The target is a YbjN domain-containing protein from Cyanophyceae.

Target sequence: MSSRLESDIVQMLNEDGWNLVPDKKQGLYVTSFEGENGIYQLYLNVMNLDNQLLITYSYIPIKSPKDKIAAVALLLNKINRELYFGNFEIDYTNGEIAFRNGMHFLGEEFTKYMAVNTISSCAFTVDKYFPAIKFLINTKISPEDALKQVKRDRSSP

Starting binder sequence: SKEKHLNIKLNDKALVELMDLLAEFKDIIEITVTVIDSTDDRTIMKFELKVGDKVLTLTVTVSDEVNEEFDEALEEVKEELEDMIKDAA

Predicted structure:
Amino acid sequence: MSSRLESDIVQMLNEDGWNLVPDKKQGLYVTSFEGENGIYQLYLNVMNLDNQLLITYSYIPIKSPKDKIAAVALLLNKINRELYFGNFEIDYTNGEIAFRNGMHFLGEEFTKYMAVNTISSCAFTVDKYFPAIKFLINTKISPEDALKQVKRDRSSP
Amino acid sequence: SKEKHLNIKLNDKALVELMDLLAEFKDIIEITVTVIDSTDDRTIMKFELKVGDKVLTLTVTVSDEVNEEFDEALEEVKEELEDMIKDAA
């Protein structure tokens, strides 16, 4: 049942054009997403625990240098307060920046739209906020000013 | 001291190109960015690019409109930075 559910989820997503391929060493699926602001690796894991979980995550395609980690963490906290789902995190040991989003599904009820929404949220959130993170890493800009640039992405439709 | 300023209008894609150019110099120049004004339709940013006592200031307006002369403006920024770096050496 759980391996059939995993296959069904991956098939639903690949029918939607996500092109997930297995990484058997890590026990997860991986794909590449080209957004407006960069190219990102997306990771998908289906965990069959007491509560079935779909976890998606991605990395910002640059790392923070050590002297910027605290400022990046502050920016990520400000971003996270604006999110309904998921969160950014930074690893203080190596400056890696990730976005993690997940969904619990009880029993065997799962739809294509639930899977698509989970991975789409991961992909578009990373792409939306990458420019702010890049500004903060590469210049002397405040976290508040870095966020102000991001809201321009909503000026169309 | 020695100051110069440029006004640049660009869209979000062109802003990425400007940032990529400036990143090539980030270990040589001090790049300070301040948002002067921000609305739903556009953001005005001040870039202060400093090498020694020389400062190049860019007033950058980011909107959905693109400056027809963006490539020329970007090249002008690059030339000014290179001149500032040479003079500081």

Every structure here, and every verdict on whether an edit helps binding, comes from computation rather than measurement.

## Candidate 1

The binder's methionine 19 goes to alanine, aspartate 20 to tyrosine and valine 62 to isoleucine. From the first helix, Met19 rests against the target's Phe135 and Asp20 forms a salt bridge with its Lys134; Val62 only grazes its Arg152. Predicted affinity falls sharply against the starting design, and no reliable binding arrangement emerges. Giving up hydrophobic contact and a charge pair together may be too costly.

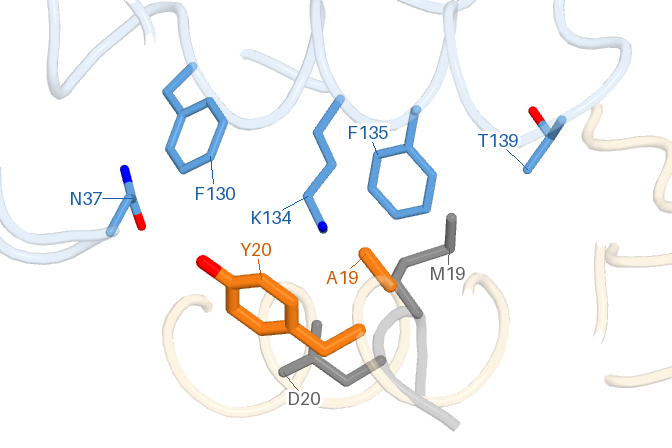
Methionine 19 to alanine and aspartate 20 to tyrosine near the target's Lys134 and Phe135, with old side chains gray, new ones orange and target residues blue. Dashes in these pictures mark polar contacts in a single prediction; the text follows the consensus of the predictions, so the two can differ.

## Candidate 2

Methionine 19 becomes leucine, valine 35 proline and phenylalanine 47 tyrosine. Met19 and Phe47 both touch the target's Phe135, while Val35, in strand 2, lies against its Asp145 and Lys148 and makes a backbone hydrogen bond to Asp145. This candidate is predicted to bind far worse, with its placement uncertain. Proline is one suspect, since it lacks a backbone NH to donate.

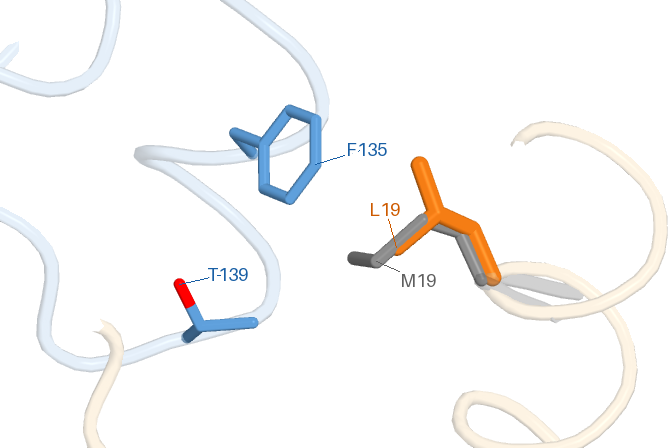
Methionine 19 to leucine, overlaid on the earlier pose, with the target's Phe135 and Thr139.

## Candidate 3

The edits are methionine 19 to isoleucine, alanine 23 to glycine and threonine 43 to isoleucine. Met19 contacts the target's Phe135, Ala23 brushes its Asn138, and Thr43, in strand 3, just reaches its Lys148 and Arg152.

Predicted affinity rises, making this the best design so far. Ile19 meets the target's Lys134 as well as Phe135, Ile43 settles against Lys148 and Arg152, and Gly23 stays marginal. The binder's Val16 also gains contact with the target's Pro131. Lysine and arginine have long hydrocarbon stems, and covering these with isoleucine may explain the gain.

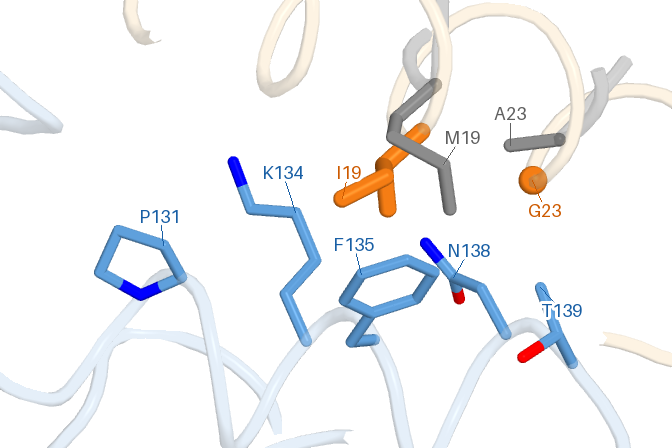
Methionine 19 to isoleucine and alanine 23 to glycine, with the target's Lys134, Phe135 and Asn138.

## Candidate 4

Valine 35, beside the target's Asp145 and Lys148, changes to serine. Aspartate 40, a loop residue skimming the target's Arg152, changes to glutamine. The predicted effect is strongly negative, and the complex cannot be modelled with confidence. Serine keeps the backbone NH, so valine's branched, strand-favoring side chain probably matters too.

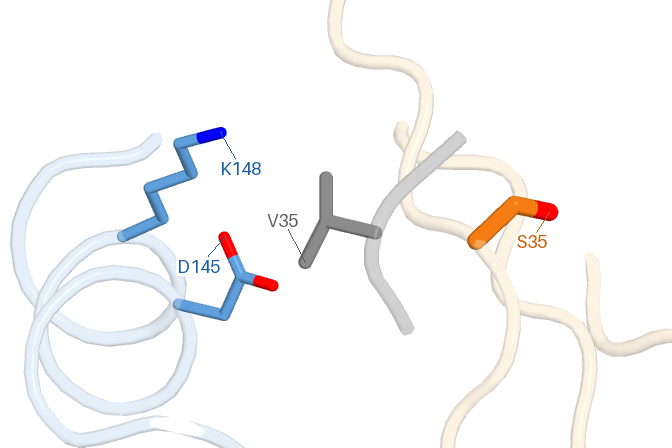
Valine 35 to serine, with the target's Asp145 and Lys148.

## Candidate 5

Isoleucine 19 goes to valine and valine 33 to phenylalanine. Ile19 covers the target's Lys134 and Phe135; Val33 nestles among its Phe135, Thr139 and Ile141 and shares a backbone hydrogen bond with its Lys140. The pair is predicted to weaken binding greatly, leaving no dependable pose. A ring may not fit at 33, and valine may fall short at 19.

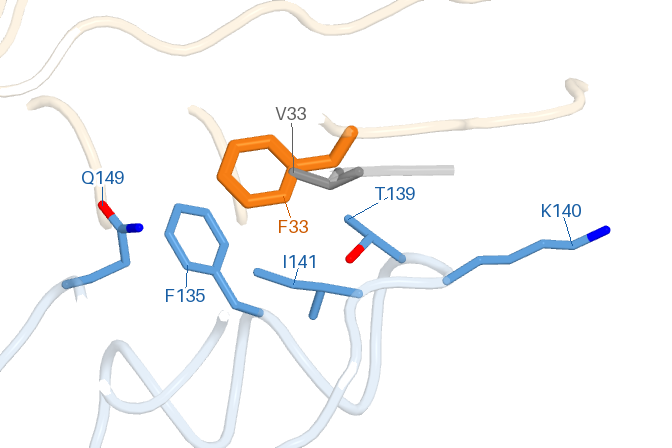
Valine 33 to phenylalanine, with the target's Phe135, Thr139 and Ile141.

## Candidate 6

Phenylalanine 47, against the target's Phe135, becomes leucine, and aspartate 64, salt-bridged from a loop to its Arg152, becomes glutamine. Predicted affinity falls. Neither new residue keeps a steady hold on the target, presumably because leucine lacks the ring's reach and glutamine lacks the charge.

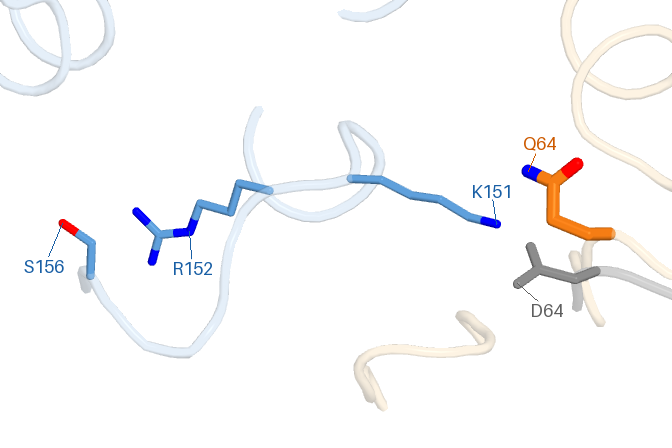
Aspartate 64 to glutamine, with the target's Arg152.

## Candidate 7

Here leucine 15 changes to isoleucine, aspartate 41 to glutamate and isoleucine 43 to tryptophan. Leu15 touches the target's Phe135 and Gln149, Asp41 grazes its Arg152, and Ile43 lies along its Lys148 and Arg152.

The candidate is predicted to bind much worse. Trp43 adds contact with the target's Gln149 and Glu41 stays peripheral, but Ile15 loses its partners and the binder's Val33 loses its backbone bond. The bulky tryptophan may prop the surfaces apart.

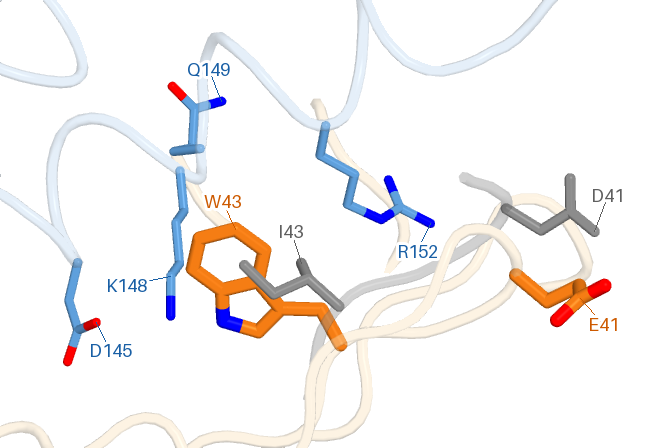
Isoleucine 43 to tryptophan and aspartate 41 to glutamate, with the target's Lys148, Gln149 and Arg152.

## Candidate 8

Isoleucine 19, on the target's Lys134 and Phe135, goes to histidine. Aspartate 41 goes to tyrosine and arginine 42 to tryptophan; both old residues only skim the target's Arg152.

The predicted effect is negative. His19 keeps the same partners, Tyr41 meets the target's Ser156, and Trp42 brushes its Arg154, but the binder's Val16 no longer touches the target's Pro131. A polar ring may seat the helix less snugly than isoleucine does.

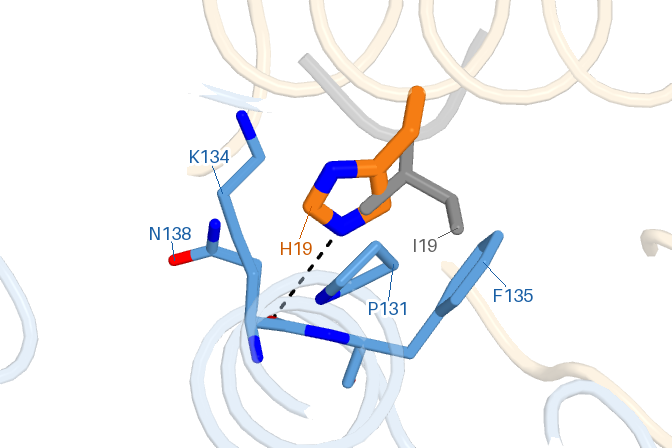
Isoleucine 19 to histidine, with the target's Pro131, Lys134 and Phe135.

## Candidate 9

Aspartate 12 becomes glutamate, phenylalanine 47 arginine and serine 63 methionine. Asp12, in the first helix, hydrogen-bonds to the target's Gln149 and pairs with its Arg152, though close to its like-charged Asp153. Phe47 touches the target's Phe135, and Ser63 just reaches its Arg152.

Predicted affinity falls steeply. The binder docks differently, with Glu12 on the target's Tyr113, Arg47 paired with its Asp16, and Met63 making no lasting contact. A charge facing Phe135 plausibly spoils the original site.

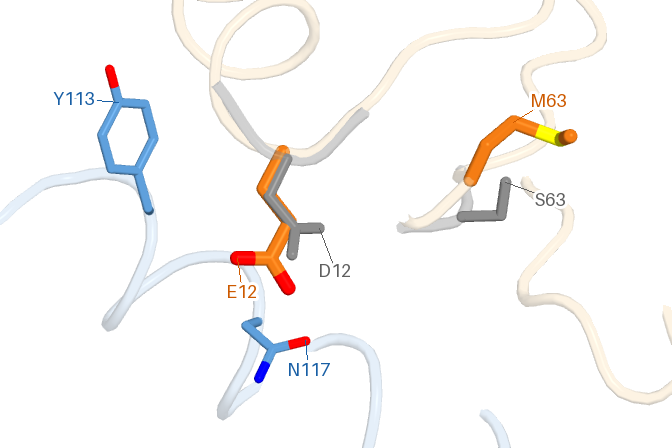
Aspartate 12 to glutamate and serine 63 to methionine, with the old binder overlaid on the new pose beside the target's Tyr113 and Asn117.

## Candidate 10

Aspartate 12 changes to tryptophan and aspartate 64 to glutamate. Both aspartates form salt bridges with the target's Arg152. These edits are predicted to weaken binding. Trp12 leans on the target's Gln149, Glu64 finds no steady partner, and the binder's Ile43 loses Arg152. Charge alone seems insufficient at 64, where aspartate's shorter length may also count.

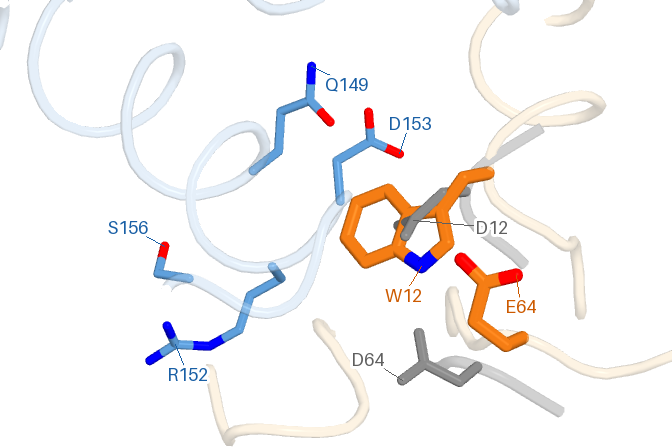
Aspartate 12 to tryptophan and aspartate 64 to glutamate, with the target's Gln149 and Arg152.

## Candidate 11

Valine 35, against the target's Asp145 and Lys148, goes to tryptophan, and valine 62, near its Arg152, to isoleucine. The result is predicted to bind far worse. Ile62 stays marginal, and Trp35 touches the same residues as valine, but the backbone bonds from binder positions 33 and 35 disappear. The large ring probably pushes strand 2 away.

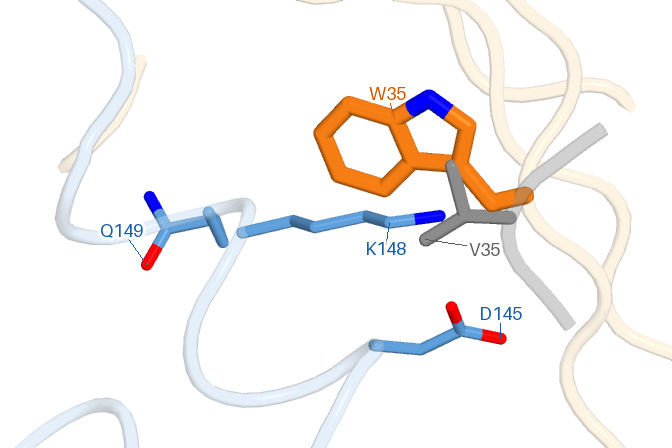
Valine 35 to tryptophan, with the target's Asp145, Lys148 and Gln149.

## Candidate 12

Valine 16 becomes asparagine and threonine 32 tyrosine. Val16 rests on the target's Pro131, while Thr32 now only brushes its Lys140.

The predicted effect is positive, and this becomes the best design so far. Asn16 hydrogen-bonds to the target's Lys134, and Tyr32 lies along its Lys140. An amide suits a lysine's tip and a ring suits its stem. Together they apparently outweigh two losses at Lys140: the salt bridge from the binder's Glu30 and the backbone bond from its Val33.

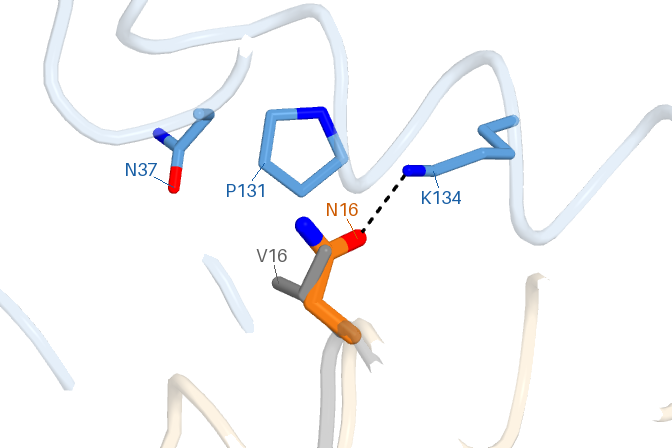
Valine 16 to asparagine, with the target's Pro131 and Lys134.

## Candidate 13

Lysine 26, hydrogen-bonded to the target's Asn138, changes to arginine, and glutamate 30, touching its Lys140, to glutamine. Predicted affinity holds about level, so neither edit is kept. Arg26 still touches Asn138 and reaches the target's Asp67 and Ile137 backbone, while Gln30 stays on Lys140. Such polar bonds may gain little over bonds to water.

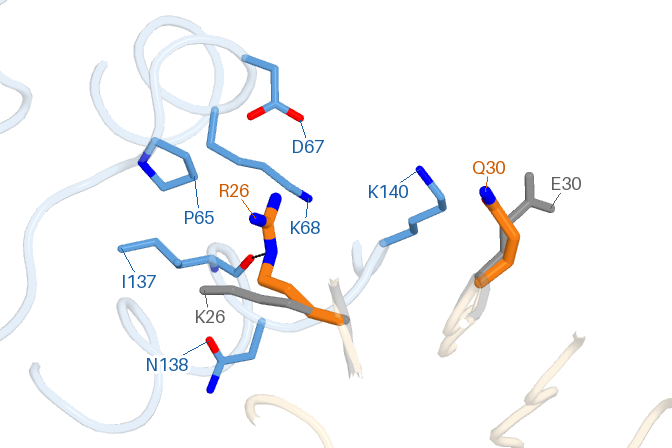
Lysine 26 to arginine and glutamate 30 to glutamine, with the target's Asp67, Asn138 and Lys140.

## Candidate 14

Leucine 15, against the target's Gln149, goes to asparagine, and isoleucine 31 to histidine. Ile31 touches the target's Thr139 and bonds backbone to backbone with its Lys140.

Predicted affinity falls a long way. His31 retains those contacts and adds a hydrogen bond to the target's Asn138 backbone, but Asn15 hardly reaches Gln149, and the binder's Lys26 and Glu30 lose close contacts. Replacing hydrophobic side chains with polar ones may loosen both the interface and the binder's fold.

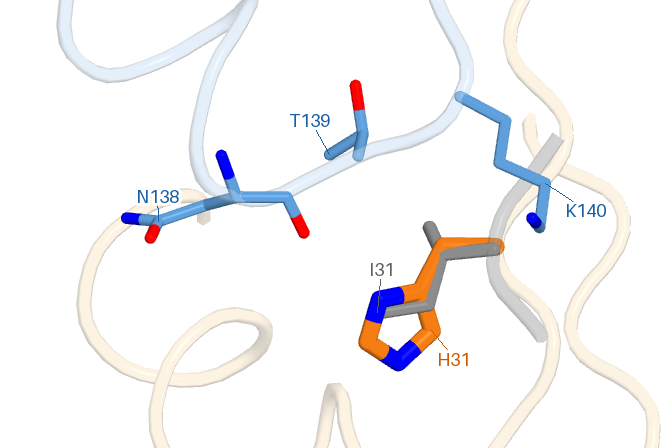
Isoleucine 31 to histidine, with the target's Asn138, Thr139 and Lys140.

## Candidate 15

Valine 33 becomes leucine and valine 35 tyrosine. The first faces the target's Phe135, Thr139 and Ile141, the second its Asp145 and Lys148. The edits are predicted to weaken binding severely, and no trustworthy pose results. Again, this face of strand 2 seems to have little room for extra bulk.

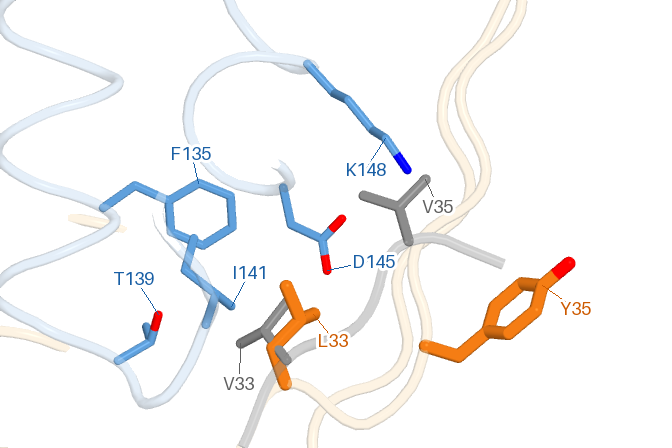
Valine 33 to leucine and valine 35 to tyrosine, with the target's Phe135, Ile141, Asp145 and Lys148.

## Candidate 16

Tyrosine 32, along the target's Lys140, changes to phenylalanine, and aspartate 41, grazing its Arg152, to threonine. The predicted effect is roughly neutral, and the edits are dropped. Phe32 keeps the lysine contact, suggesting that the hydroxyl is dispensable. Thr41 gains a backbone hydrogen bond to the target's Arg152 and touches its Ser156, without evident benefit.

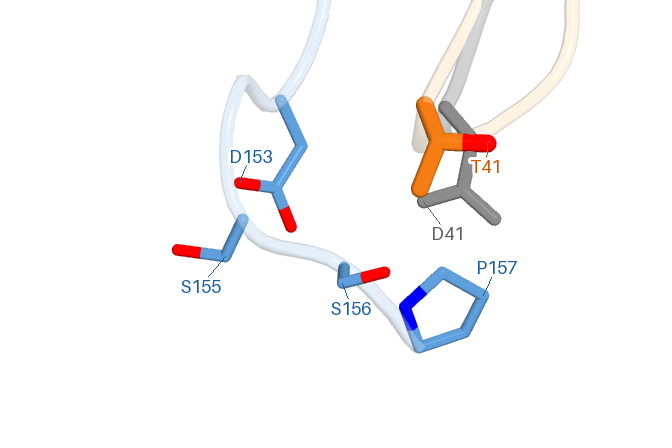
Aspartate 41 to threonine, with the target's Asp153 and Ser156.

## Candidate 17

Valine 33 goes to alanine and methionine 45 to phenylalanine. Val33 sits among the target's Phe135, Thr139 and Ile141, and Met45, on the neighboring strand, touches its Phe135 and Gln149.

This pair is predicted to strengthen binding and becomes the best design so far. Ala33 keeps Phe135 and Ile141, while Phe45 adds Ile141 to methionine's partners. The smaller residue probably makes room for the ring, though neither edit is tested alone.

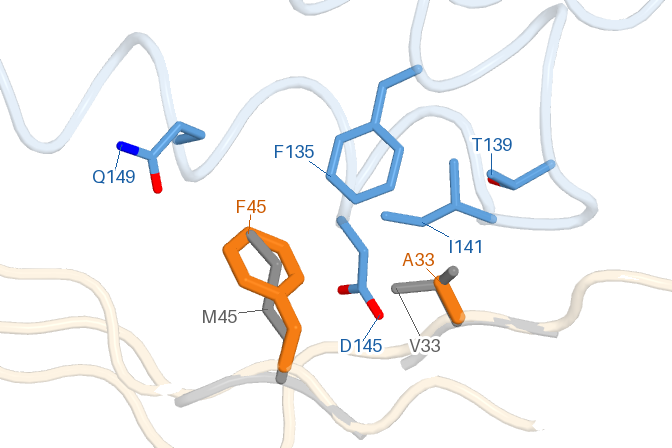
Valine 33 to alanine and methionine 45 to phenylalanine, with the target's Phe135, Ile141 and Gln149.

## Candidate 18

Aspartate 12, bonded to the target's Gln149 and Arg152, becomes lysine. Serine 38, which has no steady target contact, becomes glutamate. Predicted affinity is essentially unchanged, so the edits are not adopted. Lys12 only brushes Gln149, but Glu38 forms a salt bridge with the target's Lys148, perhaps offsetting the one lost.

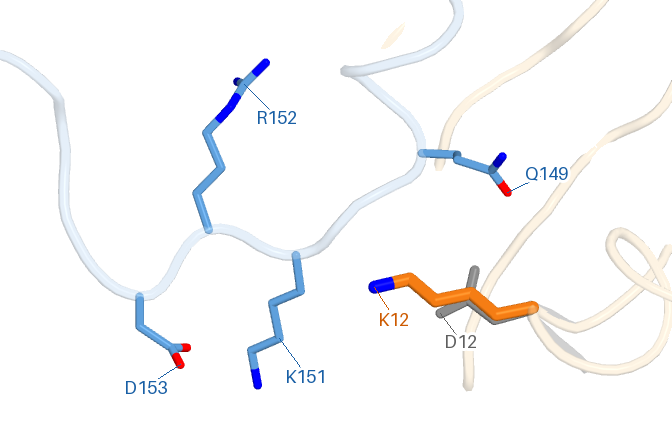
Aspartate 12 to lysine, with the target's Gln149, Arg152 and Asp153.

## The final design

Candidate 17 is the best overall, with a confidently modelled interface, and is predicted to bind far better than the start. It carries Asn16, Ile19, Gly23, Tyr32, Ala33, Ile43 and Phe45.

Final sequence: SKEKHLNIKLNDKALNELIDLLGEFKDIIEIYATVIDSTDDRIIFKFELKVGDKVLTLTVTVSDEVNEEFDEALEEVKEELEDMIKDAA

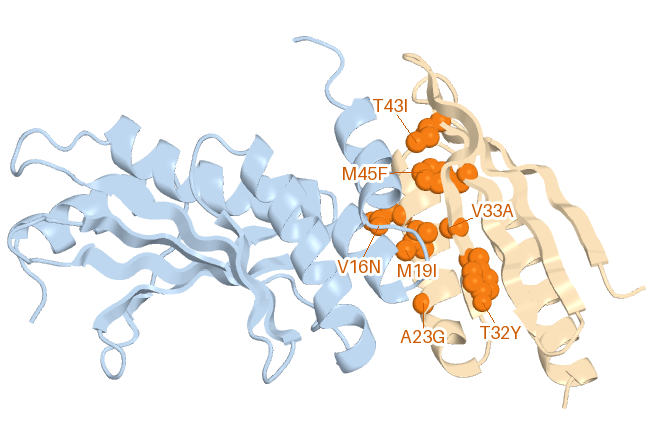
The final complex, target pale blue and binder pale orange, with side chains that differ from the start as orange spheres.

## What this target wants

The predictions favor hydrophobic cover for the target's Phe135 and Ile141, supplied by the binder's Ile19, Phe47 and small-and-large pairing of Ala33 with Phe45, with Leu15 nearby on the target's Gln149. They also favor holding strand 2 close, with Ile31 backbone-bonded to the target's Lys140 and Val35 to its Asp145.

The target's surrounding basic residues appear to welcome nonpolar contact along their stems and polar partners at their tips. That means an aromatic ring at binder position 32 for Lys140, isoleucine at 43 for Lys148 and Arg152, Asn16 and Asp20 for Lys134, and aspartates at 64 and, perhaps less strictly, 12 for Arg152.

Because edits come in groups, single-position lessons remain inferences. Still, the predictions argue against enlarging binder position 33, replacing Val35, putting tryptophan at 43, or placing polar side chains at 15, 19, 31 or 47. Extra polar bonds at the rim, from 26 or 41, bring no clear predicted gain.